# Designing a minibinder for thiamine-phosphate pyrophosphorylase

The target is thiamine-phosphate pyrophosphorylase from Spirochaetaceae.

Target sequence: MSEKVHYEDNLFYLHTEISNIQNGLKLSIDSEFFASRIINQIFAIDAILNRHYLLLKENPYLIRRNDFLFSIQKLKTKLSKLIETVEEKKSFFSEKDTERFPELKRKMAAHLMDVQKIRKEISEKLESSSEDSSSLSSSEYELLMQSSEE

Starting binder sequence: SIIEDLVKEIAKSAGNKKKLERLKKLFSKIIEKVKKENDLKKKKKIASDALKFVLFGVGIAGKKYRKLRKIIKKFSYEELMELMEALVKIK

The two are predicted to dock like this:
């Protein structure tokens, strides 16, 4: 079953959604009855990122493909930091709440490695095709680093 | 008013009296924390972050969440406090 995905709408707001949960947890005023919603949202965000990744993998000629892959990489890193924060707050989250995190983290690490591999392949192709392949690679990397902030 | 509409939406989304009473206690603590803070920008950030987190916590999602979050982002400190105080007073 395929699902229609709008890259800009979903990815743009995921940074905000992760930050919102992180900021709420930092206030130390959370009600424990929010715990299951936070856990479910972490899995929902990862699922969204995986769907975006699969579409990008299946569409190698998409003009902004490398930009979107970099955004996914940044978002998965940000989500990993949220997972760490949840694991640290044992007064809010039970062992049952976080029992699925080891498997999730293994899958996220594998997907990050796969994303990094594809981005490296794109950089190598740009090196071979530009007027100054070394300079073009550096400029593309700097642009990608600027596209994601917290 | 916009604040009355937000109060009704949050109360509706909470869904039951037990969750609503927990939210009222939560916002009472947030109001105290905000009043102890001296810096206006920090006061506003604490209130805004707490309200945005509660929208998520009561189950508001998708386009509705993004719409209401945008409204809260534009609120003044006074509007944020008015909203939280109204939430504490729901009966």
């Amino acid at each position: 079953m395929s699902e229609k995905v709008h890259y800009e709408d979903n990815l743009f707001y995921l940074h905000t959604e992760i930050s919102n949960i992180q900021n709420g947890l930092k206030l130390s005023i959370d009600s424990e009855f929010f715990a299951s919603r936070i856990i479910n949202q972490i899995f929902a965000i990862d699922a969204i990122l995986n769907r975006h990744y699969l579409l990008l993998k299946e569409n190698p000629y998409l003009i902004r493909r490398n930009d979107f892959l970099f955004s996914i990489q940044k978002l998965k890193t940000k989500l990993s930091k949220l997972i760490e924060t949840v694991e640290e707050k044992k007064s809010f989250f039970s062992e049952k709440d976080t029992e699925r995190f080891p498997e999730l983290k293994r899958k996220m690490a594998a997907h990050l490695m796969d994303v990094q591999k594809i981005r490296k392949e794109i950089s190598e192709k740009l090196e071979s095709s530009s007027e100054d392949s070394s300079s073009l690679s550096s400029s593309e990397y700097e642009l990608l680093m600027q596209s994601s902030e917290e | 008013s916009i604040i009355e509409d937000l109060v009704k939406e949050i109360a509706k989304s909470a869904g039951n009296k037990k969750k609503l009473e927990r939210l009222k206690k939560l916002f009472s603590k947030i109001i105290e924390k905000v009043k102890k803070e001296n810096d206006l920008k920090k006061k506003k950030k604490i209130a805004s972050d707490a309200l945005k987190f509660v929208l998520f916590g009561v189950g508001i999602a998708g386009k509705k969440y993004r719409k209401l979050r945008k409204i809260i982002k534009k609120f003044s400190y006074e509007e944020l406090m008015e909203l939280m105080e109204a939430l504490v007073k729901i009966k």

All structures and outcomes described here are computed, not measured.

## Round 1

Problem: What does Ile10Leu, in the binder's first helix, do to the ranking?

Solution: It stays about level, and the starting design remains the parent sequence. Neither side chain makes lasting contact with the target.

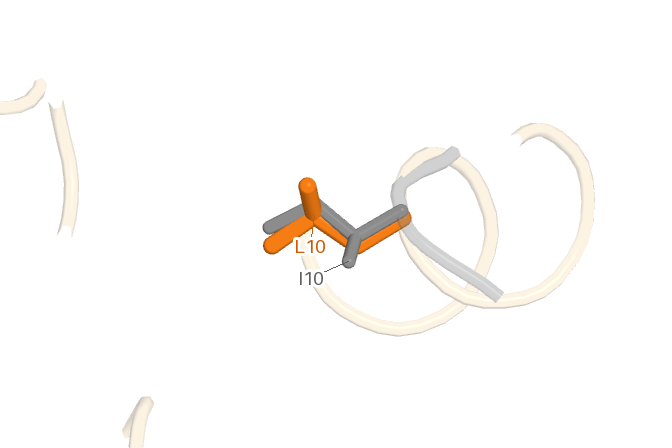
Ile10Leu, with no target residue near enough to draw; close-ups show old side chains in gray, new ones in orange and target residues in blue. Dashes in these pictures mark polar contacts in a single prediction; the text counts only contacts that most of the models share.

## Round 2

Problem: How does Leu26Pro, in helix 2, fare?

Solution: It ranks lower and is dropped. Leucine packs against target Ile29, whereas proline meets target Asp30 instead. Losing a hydrophobic pairing probably hurts, as may proline's tendency to distort helices.

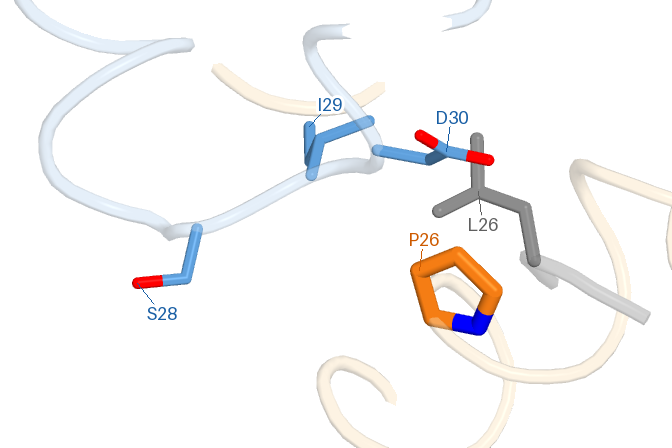
Leu26Pro beside target Ser28, Ile29 and Asp30.

## Round 3

Problem: What follows from Ala50Ile/Tyr65Phe, in helices 3 and 4?

Solution: The pair ranks lower, so the parent sequence stands. Ala50 only grazes target Leu27 and Ile29, and isoleucine reaches that leucine more fully. However, Phe65 lacks the hydroxyl that hydrogen-bonds to target Asn20. This loss may outweigh the added packing, though neither change is tested alone.

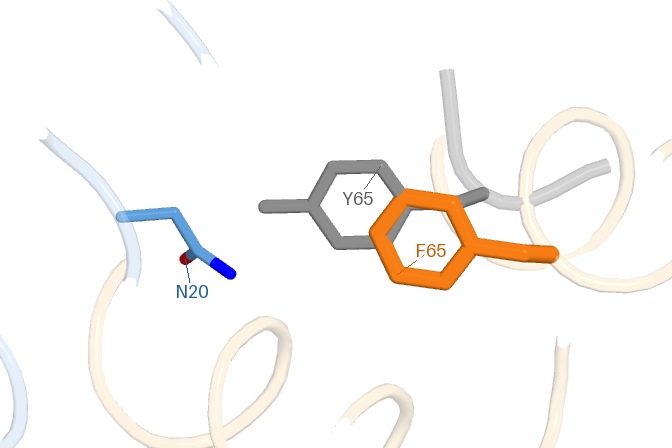
Tyr65Phe beside target Asn20.

## Round 4

Problem: Where does Ile30Ala/Phe56Gln, in helices 2 and 3, rank?

Solution: Far lower, and it is discarded. The binder can no longer be placed reliably on the target. In the parent sequence, Ile30 rests on target Ile29, and Phe56 on target Ile21, Arg37, Ile38 and Gln41. Both changes remove hydrophobic surface, so either could be responsible.

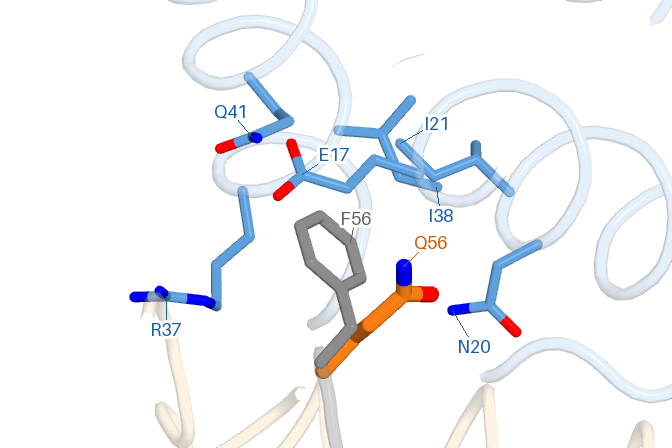
Phe56Gln, overlaid on the parent's pose, near target Ile21, Arg37, Ile38 and Gln41.

## Round 5

Problem: How does Ile30Phe/Gly59Asp, in helix 2 and a loop, compare with the parent sequence?

Solution: It ranks lower and is not kept. Asp59 forms a salt bridge with target Arg37, which glycine hardly reaches, and binder Phe56 gains target Glu17. But position 30 shifts from target Ile29 to Leu27, binder Phe53 loses its backbone hydrogen bond to target Asn20, and binder Arg66 leaves target Tyr13. The disturbance seems to outweigh the gains.

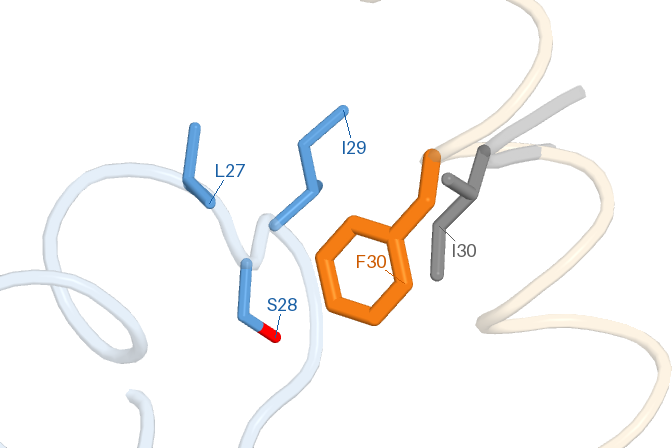
Ile30Phe with target Leu27, Ser28 and Ile29.

## Round 6

Problem: What happens with Ile30Leu/Phe53Ser/Gly59Met/Arg66Gln, spanning helices 2 to 4?

Solution: The design ranks far lower, has no dependable bound arrangement and is dropped. Small, polar serine probably cannot replace Phe53 among target Ile21, Gly24, Phe34 and Ile38. The other changes, at positions facing target Ile29, Arg37 and Tyr13, may also contribute.

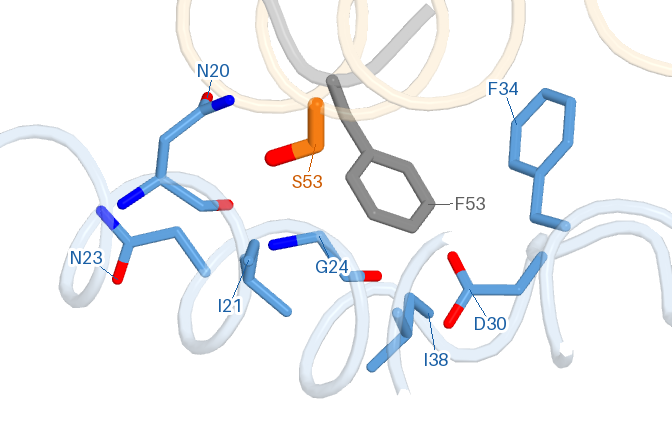
Phe53Ser, overlaid on the parent's pose, near target Ile21, Gly24, Phe34 and Ile38.

## Round 7

Problem: What is the effect of Lys45Arg, in helix 3?

Solution: The ranking hardly moves, and the parent sequence stays. Lysine only brushes target Asn23, and arginine keeps the positive charge without finding a steady partner.

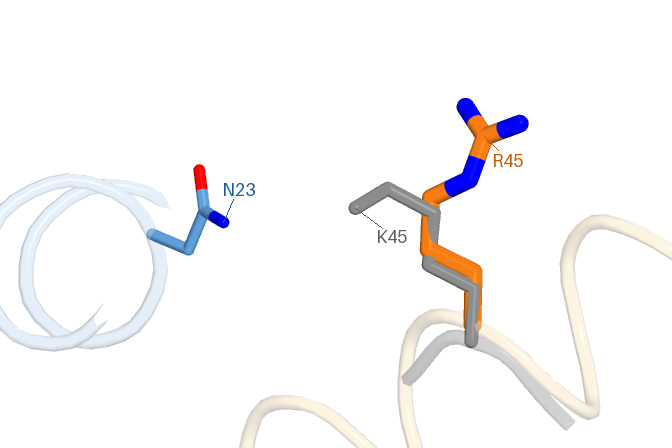
Lys45Arg near target Asn23.

## Round 8

Problem: How does Leu26Ala/Ala50Leu/Phe56Tyr/Arg69Gln, across helices 2 to 4, perform?

Solution: It ranks far lower and is set aside, its placement uncertain. The changes trim a side chain facing target Ile29, add bulk near target Leu27, introduce a hydroxyl near target Ile21 and Ile38, and replace the partner of target Thr16. Their effects cannot be separated.

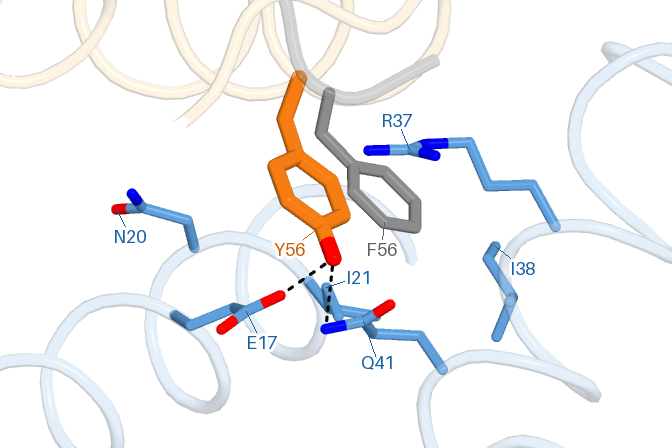
Phe56Tyr with target Ile21, Arg37, Ile38 and Gln41.

## Round 9

Problem: What does Phe53Ile, in helix 3, do by itself?

Solution: This single change ranks far lower and is rejected, with no trustworthy binding position predicted. Isoleucine is hydrophobic too, but shorter and branched near the backbone. The patch formed by target Ile21, Gly24, Phe34 and Ile38 therefore appears to need the reach and flat face of an aromatic ring.

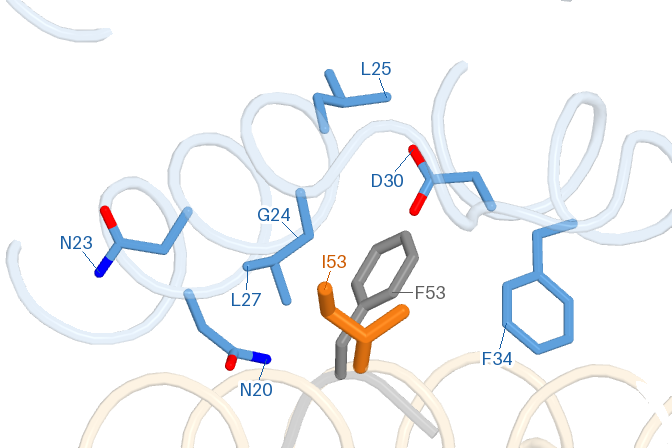
Phe53Ile, overlaid on the parent's pose, near target Asn20, Gly24, Leu25 and Phe34.

## Round 10

Problem: Where does Leu26His/Ile30Val/Lys45Glu/Lys52Arg, in helices 2 and 3, land?

Solution: Far lower than the parent sequence, which is retained. No convincing complex emerges. Of two side chains covering target Ile29, one becomes more polar and the other smaller, a plausible cause. The charge reversal near target Asn23 and the arginine near target Asn20 could matter too.

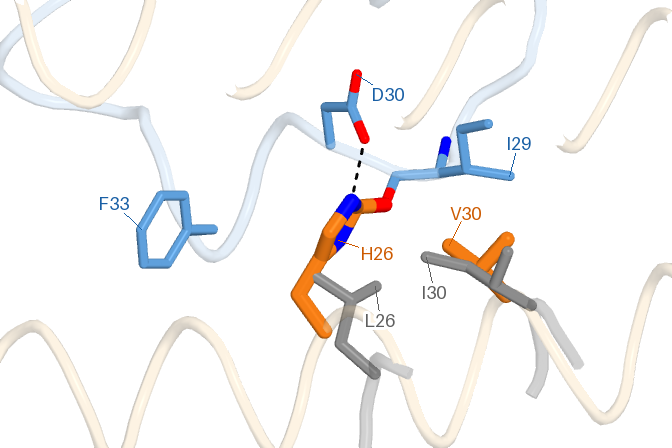
Leu26His/Ile30Val with target Ile29, Asp30 and Phe33.

## Round 11

Problem: What comes of Phe56Asp/Arg69His, in helices 3 and 4?

Solution: The pair ranks far lower and is dropped, with its contacts unresolved. Aspartate puts a charge where the ring meets target Ile21 and Ile38, and burying charge is usually costly. Losing Arg69's packing against target Thr16 may add to the penalty.

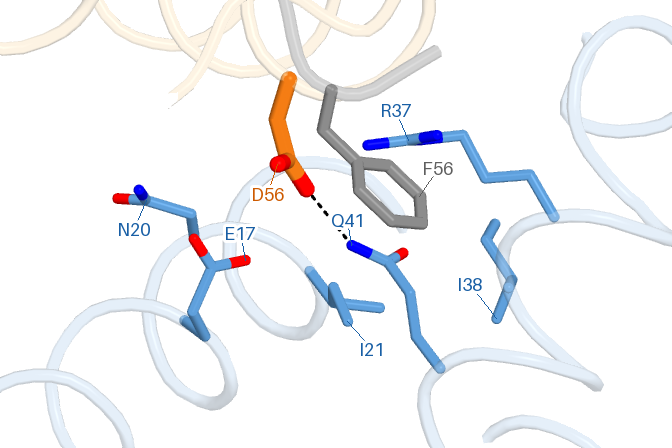
Phe56Asp with target Glu17, Ile21, Arg37 and Ile38.

## Round 12

Problem: How does Leu26Met/Ile30Leu/Phe53Ile/Phe56Tyr, in helices 2 and 3, fare?

Solution: It ranks far lower, cannot be positioned with confidence and is not kept. Phe53Ile does as much alone in round 9, so little can be learned about the accompanying changes facing target Ile29 and Ile38.

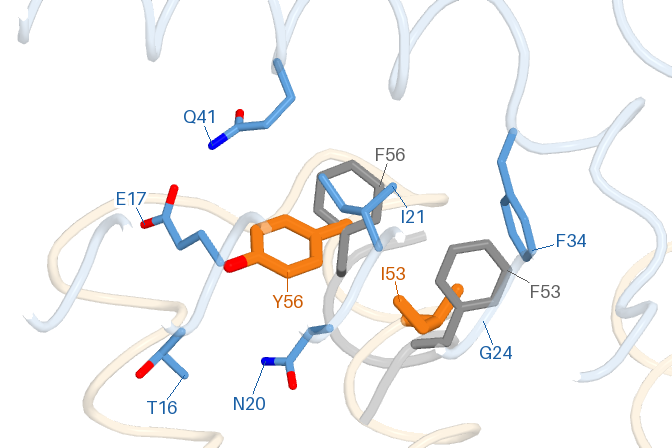
Phe53Ile/Phe56Tyr with target Ile21, Gly24, Phe34 and Gln41.

## Round 13

Problem: What does Leu26Ile, in helix 2, do to the ranking?

Solution: The design ranks higher and becomes the parent sequence. Both isomers pack against target Ile29, so the contacts do not explain the gain. Isoleucine's branching may simply fit this surface better.

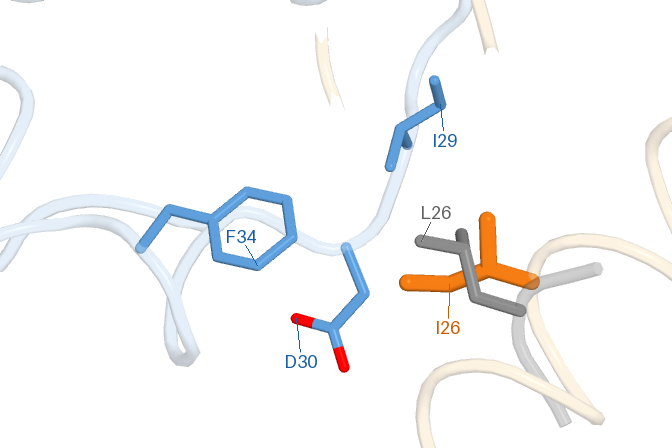
Leu26Ile with target Ile29, Asp30 and Phe34.

## Round 14

Problem: What follows from Ile46Arg/Lys52Arg/Phe56Leu/Tyr65His, in helices 3 and 4?

Solution: The variant ranks far lower, without a reliable complex, and the Ile26 parent sequence stands. Arg46 puts a charge where isoleucine lies against target Leu27, and Leu56 removes the ring beside target Ile21 and Ile38. His65 may forfeit the hydrogen bond to target Asn20, which binder Lys52 only skims. No single cause is isolated.

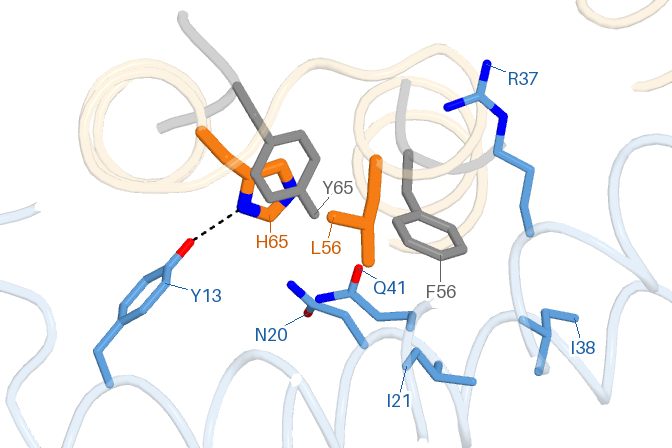
Phe56Leu/Tyr65His with target Tyr13, Asn20, Ile21 and Ile38.

## Round 15

Problem: Where does Phe53Tyr/Phe56Ile/Tyr65Lys/Arg69Tyr, in helices 3 and 4, rank?

Solution: Higher, and all four changes enter the parent sequence. Tyr53 preserves the ring's packing against target Ile21, Gly24, Ile29, Phe34 and Ile38, adds target Leu25, and hydrogen-bonds to target Ser31. Ile56 keeps target Ile21, Ile38 and Gln41 while trading target Arg37 for Glu17.

In helix 4, Lys65 gives up tyrosine's hydrogen bond to target Asn20 for one to target Tyr13 and a salt bridge with target Glu17. Tyr69 still covers target Thr16, extends over target Tyr13, Glu17 and Asn20, and hydrogen-bonds to that glutamate. Binder Lys52 also settles against target Asn20. Adding polar partners around an intact hydrophobic center plausibly helps, but no one change can take the credit.

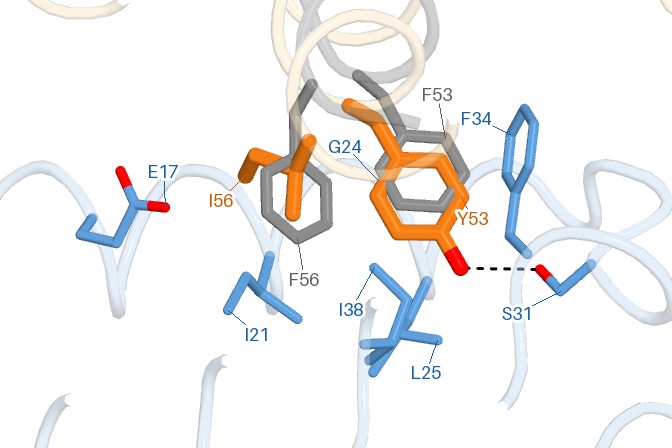
Phe53Tyr/Phe56Ile with target Glu17, Ile21, Leu25, Ser31, Phe34 and Ile38.

## Round 16

Problem: What is the effect of Ile71Tyr, in helix 4?

Solution: The result is roughly a tie, so Ile71 stays. Neither residue engages the target steadily. Elsewhere, binder Tyr53 gains packing against target Ser31, while binder Ile56 and Tyr69 lose packing against target Ile21 and Glu17, respectively.

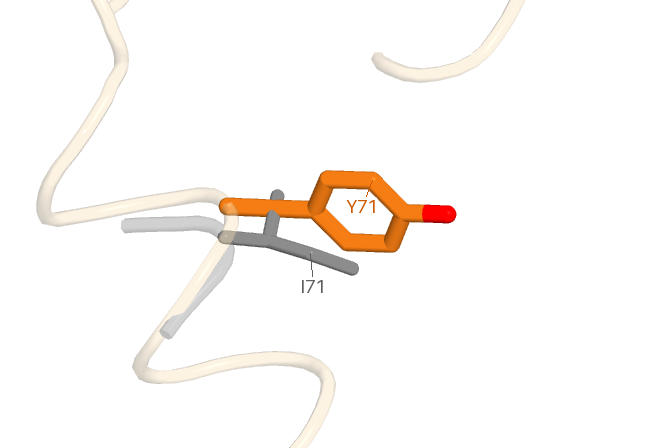
Ile71Tyr, with no target residue close enough to draw.

## Round 17

Problem: How does Lys19Gly/Asp49Ser, in helices 2 and 3, perform?

Solution: It ranks higher and is carried forward. Lys19 packs against target Phe33 and Asp49 against target Asn23, but their smaller replacements only graze these partners, with Ser49 also brushing target Leu27. Binder Gly57 gains a backbone hydrogen bond to target Arg37, while binder Tyr69 loses packing against target Tyr13 and Glu17. These mixed shifts do not clearly explain the gain.

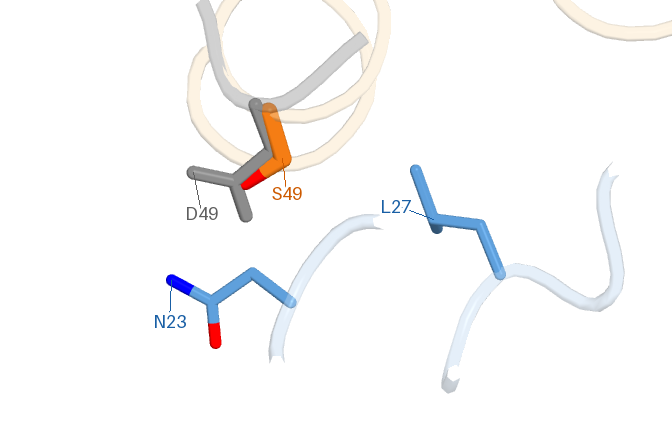
Asp49Ser with target Asn23 and Leu27.

## What the predictions favor

The best design comes from round 17 and carries Lys19Gly/Leu26Ile/Asp49Ser/Phe53Tyr/Phe56Ile/Tyr65Lys/Arg69Tyr. It ranks far higher than the start, and its interface is predicted with confidence.

Final binder sequence: SIIEDLVKEIAKSAGNKKGLERLKKIFSKIIEKVKKENDLKKKKKIASSALKYVLIGVGIAGKKKRKLYKIIKKFSYEELMELMEALVKIK

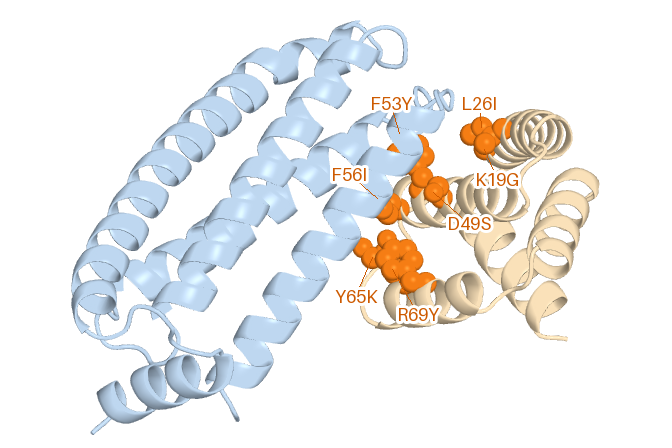
The final complex, with the target pale blue, the binder pale orange and side chains that differ from the start as orange spheres.

The predictions favor an aromatic ring at binder position 53, set against target Ile21, Gly24, Phe34 and Ile38; tyrosine also hydrogen-bonds to target Ser31. Beside it, position 56 suits hydrophobic phenylalanine or isoleucine. Glutamine, aspartate, tyrosine and even leucine there appear only in far lower-ranking designs, though always with other changes.

Around target Leu27 and Ile29, the favored design uses isoleucines at binder positions 26, 30 and 46, and Leu26Ile is the only gain traced to a single change. On the polar side, it pairs a positive Lys65 with target Glu17 and uses Tyr69 to cover target Thr16 and hydrogen-bond to target Glu17 and Asn20.

The clearest things to avoid are losing the ring at binder position 53 and placing proline at 26. Combined changes also caution against small or polar side chains facing target Ile29, and against adding a salt bridge at the expense of existing contacts.